# Mutating a nanobody against the Gem-associated protein 7 homolog

The target is the Gem-associated protein 7 homolog from *Schizosaccharomyces pombe*.

Target sequence: MAENNKKSTAYIQRMRTLKFYQKMASARIPITVYLHDQREVKAEFGAIDSSESKLAVSNLQTDWGVINRAVIRTGDVVGIEYNLVQEEGEL

Starting nanobody, numbered sequentially rather than by an antibody scheme: EVQLVESGGGLVQAGGSLRLFCAASGFTFSDSIMAWLRQAPGKRREWVATIDTDGRPNYADSVKDRFTISRDNAKNTVSLQMNSLKPEDTAIYFCARGPASEVFDLSNPNVYWGQGTQVTVSS

Predicted complex (target, then binder):
């Protein structure tokens, strides 16, 4: 069967998103998590679940402590900045 | 009700050592990340050390290699051994309980604090 398998736009976007997360996780990319009221919390990207409702991080830098590993709910997260200062041109 | 009672503070000369203790009750201690923080007069409270549920510690750079956090889940205590004390370590030291759940809201982590114990390091 040499039939070309059509992939929906949603499927293509999902696969690109999964590849992005896998790359960020393997590199332990530094992230900044933005909360309402302009608070910022630094960590390293670990994983995100398929519904993007939970974010696993490491080295989470809070005012009350550095947490080696944590899972935070994204409901109060306004945004996530990925610090992609890496080798030239590869992401 | 959550209670955290710090003890072991006092006056010590620079270069000396002191051990702080925190007695915890009112929650499942073994499921909670525990921390020590400190607040010097006129300054904001700063984090000192954290110990997770598996006993793995983390330290602020300013105290690394001088302070040791430990926990005793059988006695519901967390302690902070402070060696090579400096005048800048002078502060009220607070025991804190981190979020009671592995999954929490970062904007509202439900961190609880004790009343603190004074540590004064004279030169």
């Amino acid at each position: 069967m040499a039939e070309n398998n059509k992939k929906s736009t949603a499927y293509i976007q999902r696969m690109r998103t999964l590849k992005f997360y896998q790359k960020m996780a393997s590199a332990r990319i530094p992230i900044t998590v933005y909360l309402h009221d302009q608070r910022e919390v630094k960590a390293e990207f670990g994983a995100i679940d398929s519904s993007e409702s939970k974010l696993a991080v490491s080295n989470l830098q809070t005012d009350w402590g550095v947490i080696n590993r944590a899972v935070i709910r994204t409901g109060d997260v306004v945004g996530i900045e990925y610090n992609l200062v890496q080798e030239e041109g590869e992401l | 009700e959550v209670q955290l009672v710090e003890s072991g503070g006092g006056l010590v000369q620079a270069g000396g050592s002191l051990r702080l203790f925190c007695a915890a009750s009112g929650f499942t201690f073994s499921d909670s990340i525990m921390a020590w923080l400190r607040q010097a007069p006129g300054k904001r409270r700063e984090w000192v050390a954290t110990i997770d549920t598996d006993g793995r510690p983390n330290y602020a750079d300013s105290v690394k290699d001088r302070f040791t956090i430990s926990r005793d889940n059988a006695k519901n205590t967390v302690s902070l051994q402070m060696n090579s004390l400096k005048p800048e370590d002078t502060a009220i030291y607070f025991c804190a309980r981190g979020p009671a759940s592995e999954v929490f809201d970062l904007s509202n982590p439900n961190v609880y604090w004790g009343q603190g114990t004074q540590v004064t390091v004279s030169s």

All structures and outcomes here are computed predictions, and none has been confirmed by experiment.

## Round 1: G98Y+V103P+F104W+S107Y

G98Y+V103P+F104W+S107Y, all in the binder's CDR3 loop, ranks about level with the starting design, which remains the template for further mutation. Gly98 only grazes target Trp64, whereas Tyr98 hydrogen-bonds to its backbone and packs against it and Ile67. Tyr107 adds contacts with target Leu35 and His36. On the other side of the balance, Pro103 and Trp104 lack the backbone hydrogen bonds their predecessors make to target Arg73, so gains and losses may cancel.

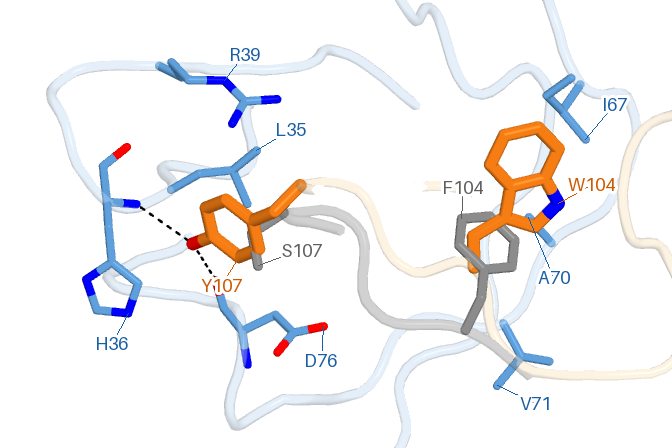
F104W and S107Y, with old side chains gray, new ones orange, and target residues including Leu35, His36, Ile67 and Asp76 blue. Throughout, dashed lines are the polar contacts of just the one model drawn; a bond that most other predictions lack is treated as absent in the text.

## Round 2: V103P+S107Y

V103P+S107Y scores below the template and is dropped. In the template, binder Val103 lies against target Lys54, Val71 and Arg73, and Ser107 hydrogen-bonds to target Arg39 and Asp76. The mutant cannot be placed reliably, so its contacts offer no explanation.

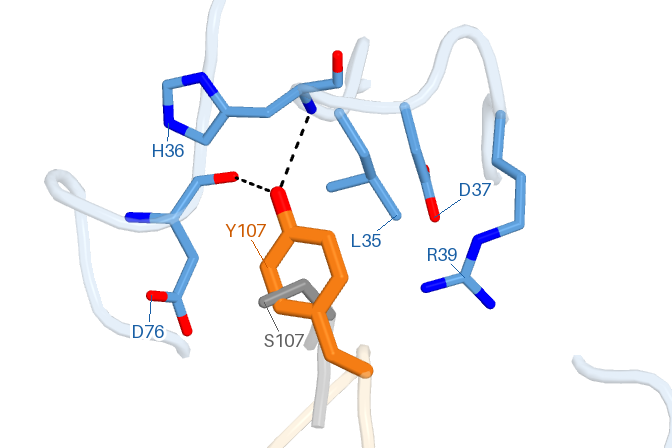
S107Y beside target Leu35, His36, Asp37, Arg39 and Asp76.

## Round 3: R56K+G98Y+V103P+S107Y

R56K+G98Y+V103P+S107Y is slightly favored by the calculation and becomes the template. In CDR2, Arg56 sits near the like charge of target Arg69, while Lys56 instead rests on target Asn68 and bonds to it through the binder backbone. Tyr98 again engages target Trp64 and Ile67. Tyr107 covers target Leu35, His36, Asp37 and Asp76, hydrogen-bonding to the backbones of His36 and Asp76.

Tyrosine plausibly suits both sites because it combines a broad ring with a polar hydroxyl. Comparison with round 2 suggests that R56K, G98Y or both help.

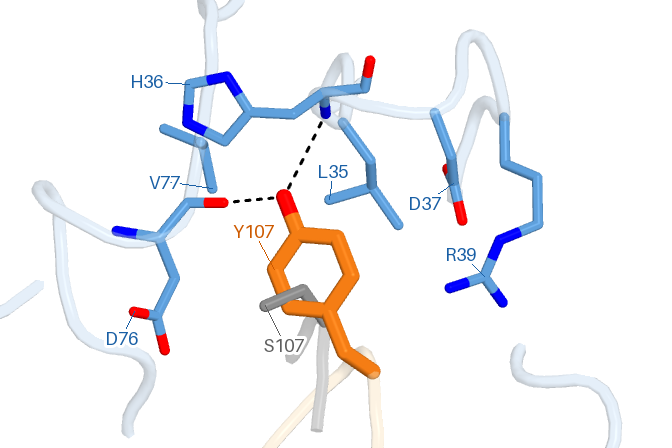
S107Y among target Leu35, His36, Asp37, Arg39, Asp76 and Val77.

## Round 4: S101D

With S101D, predicted binding is improved, and the mutation is carried forward. Neither serine nor aspartate at this CDR3 position keeps a steady contact with the target. Elsewhere, binder Phe104 gains packing on target Ile67, and binder Asp52 loses packing on target Asn68. An effect on loop shape or overall charge is possible, but the contacts do not settle it.

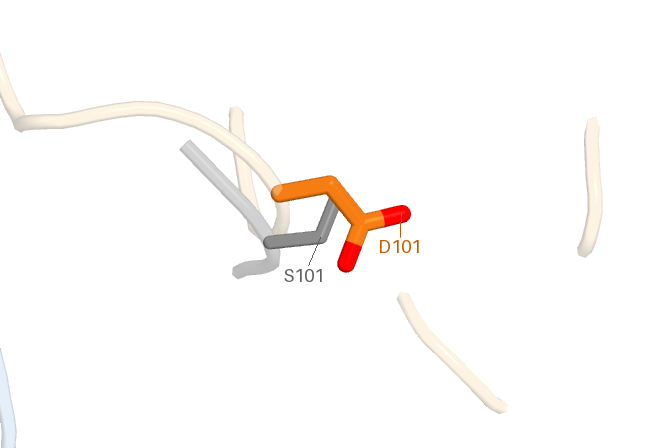
S101D, with no target residue near enough to draw.

## Round 5: F104W

F104W ranks worse than the template, so Phe104 stays. Both residues pair their backbone with that of target Val71 and touch Ile67, but tryptophan leans on target Leu60 where phenylalanine meets Trp64. Binder Trp47 also loses target Val66, and binder Leu106 its bond to target Arg39. The larger ring may displace neighboring parts of the interface.

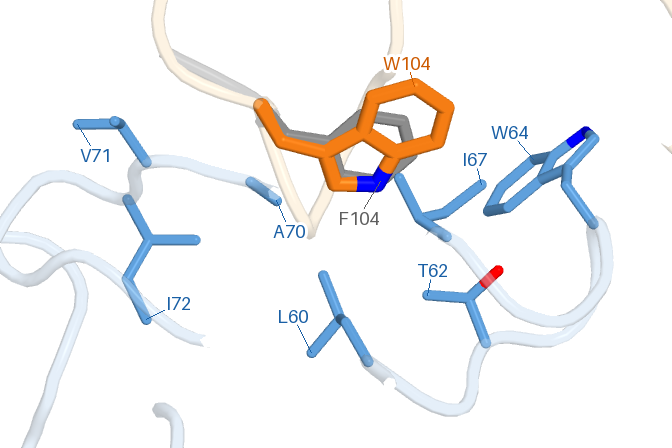
F104W near target Leu60, Trp64, Ile67 and Val71.

## Round 6: I33L+D52S+L106I+Y107S

I33L+D52S+L106I+Y107S is strongly disfavored, and the template stands. Binder Ile33, in CDR1, is marginal to the interface, but Asp52 hydrogen-bonds to target Asn68, Leu106 fits against nonpolar target Leu35, Val41 and Ile72, and Tyr107 covers the adjoining surface. No dependable pose emerges, and the loss cannot be assigned to one mutation.

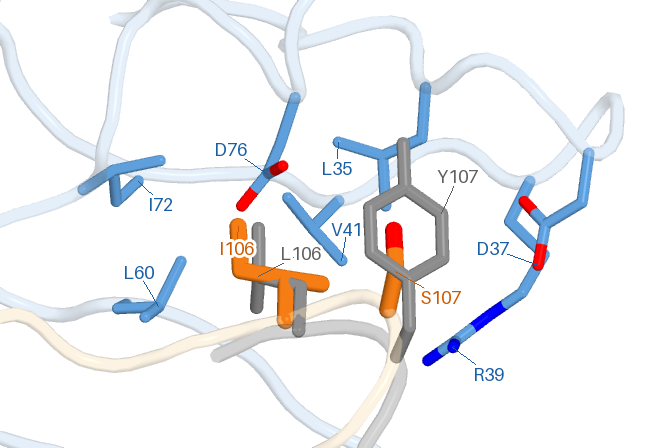
L106I and Y107S with target Leu35, Asp37, Val41, Ile72 and Asp76.

## Round 7: P103I+F104H

P103I+F104H scores far below the template and is discarded. Binder Pro103 normally rests on target Lys54, Val71 and Arg73, and Phe104 on target Trp64 and Ile67. Histidine is smaller and more polar than phenylalanine and may suit that nonpolar surface poorly, although the mutant's placement is too uncertain to show this.

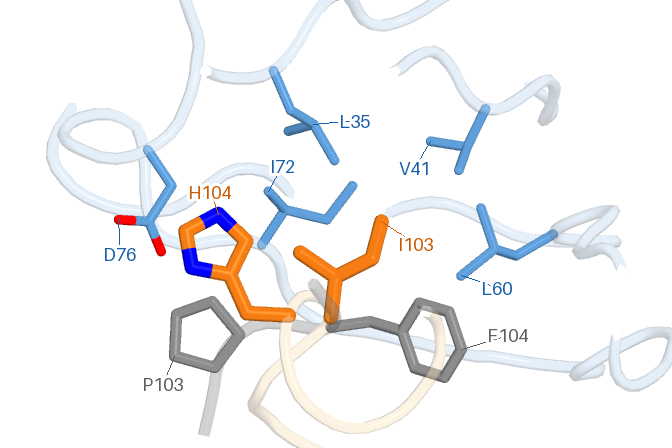
P103I and F104H, with the old binder laid onto the new pose, near target Leu35, Val41, Leu60 and Ile72.

## Round 8: P103V

P103V, a return to the starting residue, is predicted to bind worse, so proline is kept. Valine retains target Arg73 but loses Lys54 and Val71. Binder Phe104 also leaves target Trp64 and Ile67, and the salt bridge from binder Asp54 to target Arg69 disappears. Proline restricts backbone rotation and may hold this version of CDR3 in a shape that fits.

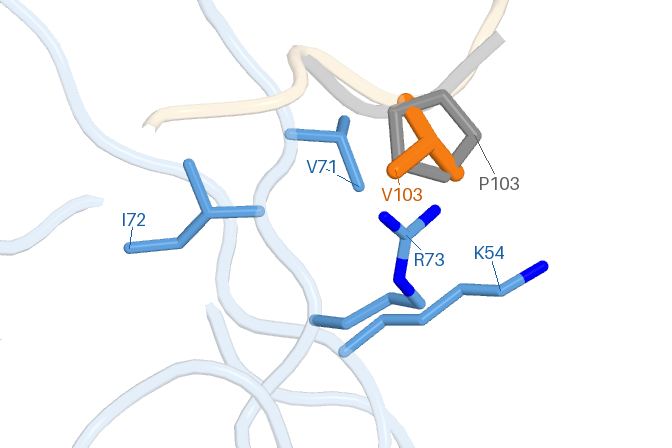
P103V against target Lys54, Val71, Ile72 and Arg73.

## Round 9: D52S+Y98I+P103V+Y107S

For D52S+Y98I+P103V+Y107S, predicted binding is greatly reduced, and the template is retained. The set repeats the unfavorable P103V, shortens the side chain that bonds to target Asn68, and removes the tyrosines that reach the target backbone at Trp64, His36 and Asp76. Any of these could contribute, and there is no trustworthy structure to consult.

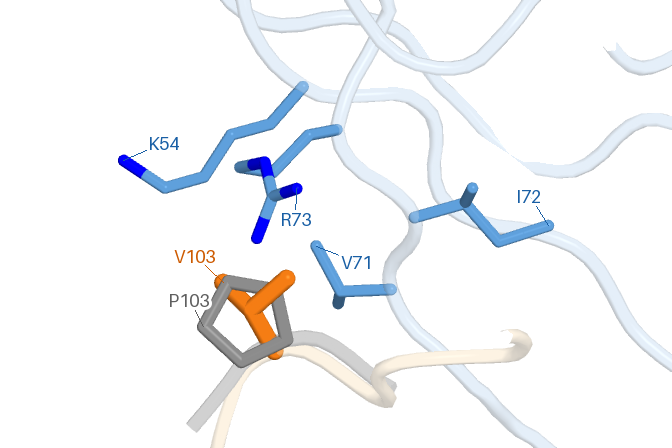
P103V with target Lys54, Val71, Ile72 and Arg73.

## Round 10: T50I+K56Q

T50I+K56Q scores slightly above the template and replaces it. Binder Thr50 hydrogen-bonds to the backbone of target Val66, whereas Ile50 only brushes Val66 and Ile67. Binder Asn58 now bonds to that backbone, perhaps compensating. Gln56 makes a backbone hydrogen bond to target Asn68, which Lys56 scarcely reaches in the outgoing template. Either mutation could account for the small gain.

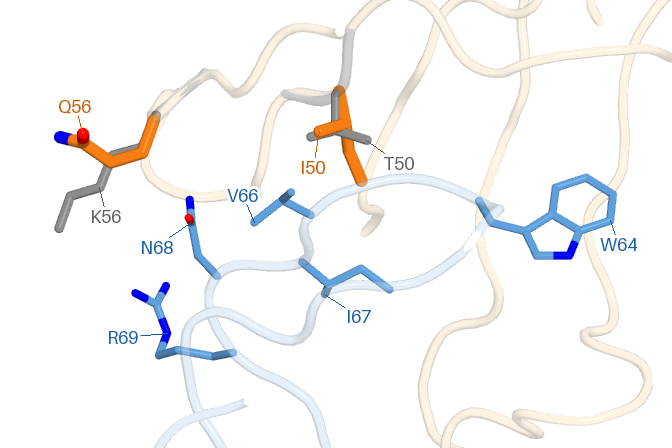
T50I and K56Q alongside target Trp64, Val66, Ile67, Asn68 and Arg69.

## Round 11: P103Q+V111Y

P103Q+V111Y ranks far worse and is set aside. Binder Pro103 contacts target Lys54, Val71, Ile72 and Arg73, of which glutamine keeps only Arg73. Tyr111 meets target Trp64, as valine does. The salt bridge to target Arg69 is lost again. The resemblance to round 8 points toward position 103, though a cost from the bulkier Tyr111 cannot be excluded.

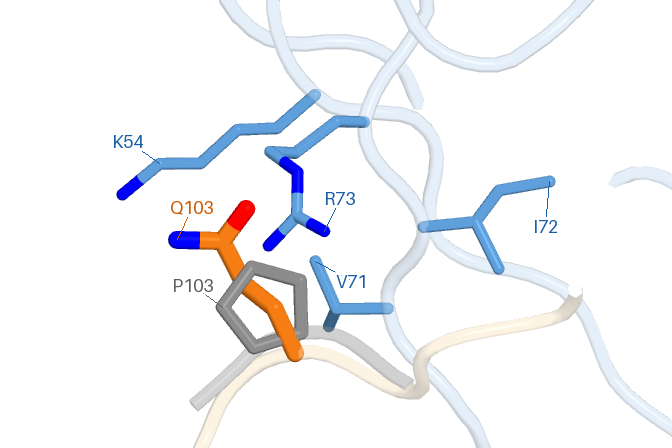
P103Q beside target Lys54, Val71, Ile72 and Arg73.

## Round 12: Q56K+Y98L

Q56K+Y98L leaves predicted binding essentially unchanged, and the template stays. Binder Lys56 preserves the backbone bond to target Asn68. Leu98 gives up tyrosine's hydrogen bond but packs against target Trp64 and Ile67, so nonpolar bulk may be enough here. The salt bridges to target Arg69 and Arg73 vanish, possibly offset by new packing from binder Trp47, Ile50 and Leu106.

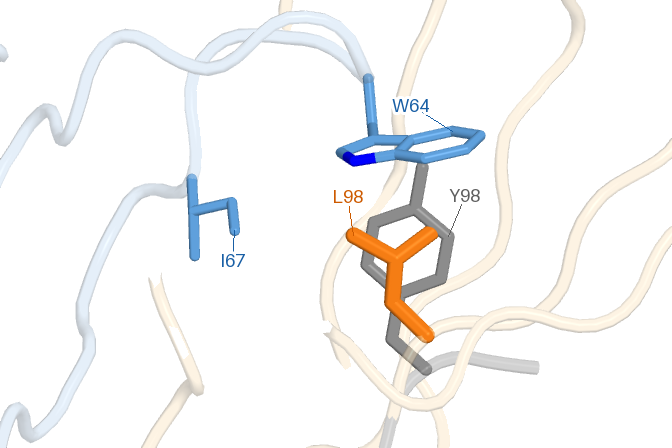
Y98L with target Trp64 and Ile67.

## Round 13: D52Q+P109V

The calculation strongly disfavors D52Q+P109V, and neither mutation is kept. Binder Gln52 lies against target Ile67 and Asn68 without aspartate's hydrogen bond, and nearby Asp54 and Gln56 lose their links to target Arg69 and Asn68. Val109 touches target Trp64, as proline does. Disruption of CDR2's polar network is a plausible cause, but removing proline may also loosen CDR3.

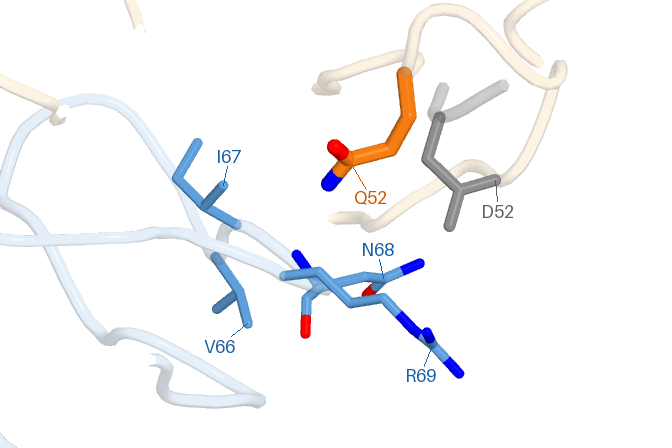
D52Q near target Val66, Ile67, Asn68 and Arg69.

## Round 14: I50Y+D54Y

I50Y+D54Y is predicted to bind far worse, leaving the template in place. It puts a large ring where binder Ile50 lightly touches target Val66 and Ile67, and removes the charge with which Asp54 pairs with target Arg69. Crowding and lost attraction are both conjectures, since the predicted arrangement is unreliable.

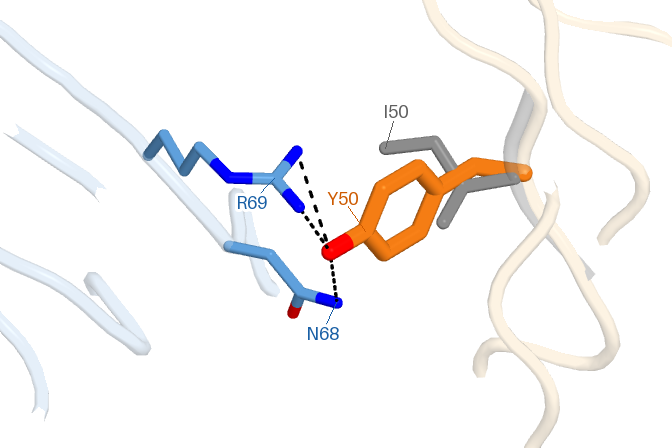
I50Y near target Asn68 and Arg69, with the old binder superimposed on the new pose.

## Round 15: Y107T+P109M

Y107T+P109M scores far below the template and is not adopted. Binder Thr107 keeps only packing on target Asp76, losing Leu35, His36, Asp37 and the hydrogen bonds to the target backbone. Met109 contacts target Thr62 in place of Trp64, and binder Phe104 loses both. Threonine seems too short to replace tyrosine, though the changes around target Trp64 may matter as much.

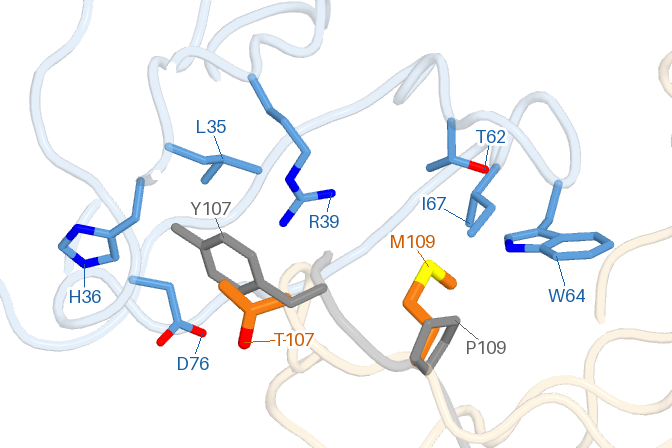
Y107T and P109M with target Leu35, His36, Thr62, Trp64 and Asp76.

## Round 16: Q56L

Q56L ranks about the same as the template, which keeps glutamine. Both residues bond to target Asn68 through the binder backbone, which probably explains why a nonpolar side chain is tolerated. Binder Pro103 and Phe104 lose some packing without evident cost, so a lost contact need not mean a worse prediction.

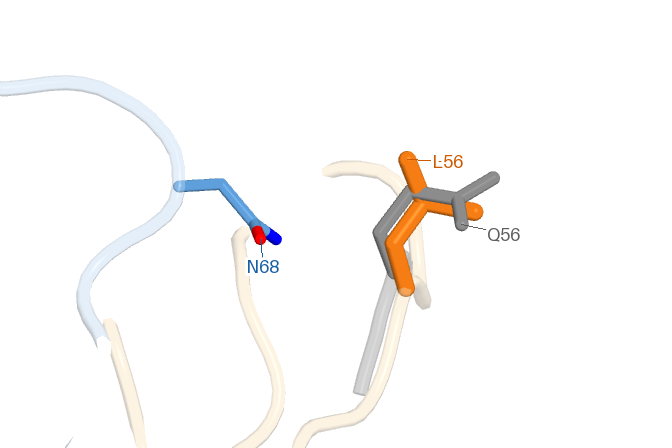
Q56L next to target Asn68.

## Round 17: I50V+D52Q+Q56Y+L106M

With I50V+D52Q+Q56Y+L106M, predicted binding is reduced, and the template holds. Binder Met106 reproduces leucine's contacts, and Val50 touches target Gly65. Gln52 and Tyr56 replace hydrogen bonds to target Asn68 with packing, while binder Asn58 loses its bonds to target Val66 and Asn68. As in round 13, the CDR2 network is a likely source of the cost, but no mutation is isolated.

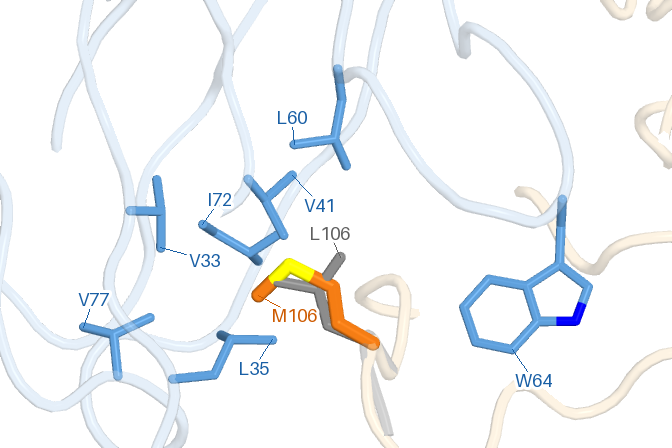
L106M among target Val33, Leu35, Val41, Leu60 and Ile72.

## Round 18: N58R+Y98I+P103W+L106Q

N58R+Y98I+P103W+L106Q ranks far worse and is dropped. It replaces binder Asn58, which bonds to target Val66 and Asn68, along with Tyr98 on target Trp64 and Pro103 on the strand around target Val71. It also puts a polar amide where Leu106 meets a nonpolar patch. Each is a possible liability, but the complex is too uncertain to interpret.

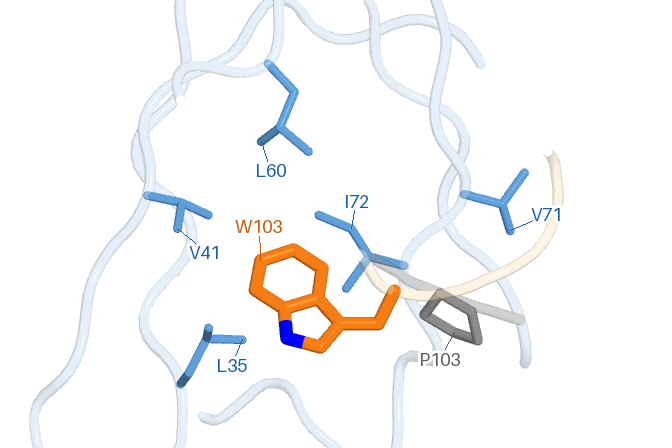
P103W, with the old binder overlaid on the new pose, near target Leu35, Val41, Leu60, Val71 and Ile72.

## The final design

The best design is the template from round 10, carrying T50I+R56Q+G98Y+S101D+V103P+S107Y. It ranks far better than the start, and its interface is predicted with moderate confidence.

Final sequence: EVQLVESGGGLVQAGGSLRLFCAASGFTFSDSIMAWLRQAPGKRREWVAIIDTDGQPNYADSVKDRFTISRDNAKNTVSLQMNSLKPEDTAIYFCARYPADEPFDLYNPNVYWGQGTQVTVSS

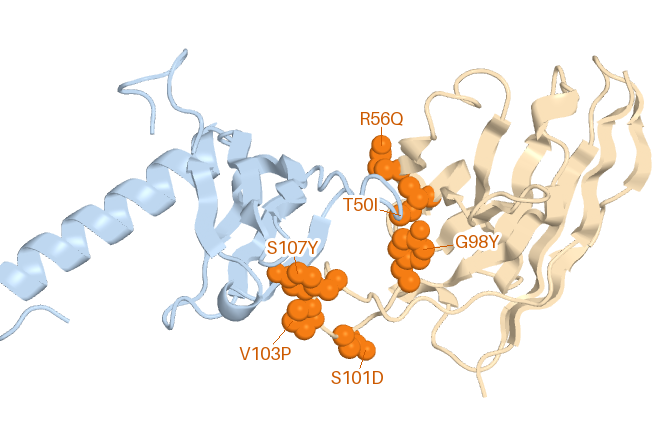
The whole final complex, with the target pale blue, the binder pale orange and side chains that differ from the start as orange spheres.

## What this target wants from a binder

The predictions favor nonpolar cover around target Trp64, supplied by binder Tyr98, Phe104, Pro109 and Val111 together with framework Trp47 and Trp113. Phenylalanine is preferred to tryptophan at 104, where the backbone also pairs with target Val71. Leucine appears acceptable at 98, at least alongside Q56K.

Elsewhere in CDR3, single mutations support proline over valine at 103 and aspartate over serine at 101, although Asp101 has no steady target contact. The best design also keeps nonpolar Leu106 against target Leu35, Val41 and Ile72, and Tyr107 bonded to the target backbone at His36 and Asp76. Evidence for those choices comes only from combined mutations.

In CDR2, the predictions favor short polar side chains, with Asp52 and Asn58 hydrogen-bonding to target Asn68, while position 56 tolerates varied chemistry. Binder Asp54 and Asp105 pair with target Arg69 and Arg73, respectively, though one variant loses both bridges without ranking lower.

The changes to avoid, by these calculations, are replacing Pro103, enlarging Phe104, and combinations that shrink Tyr107, replace Asp52 or Pro109, or put tyrosines at both 50 and 54.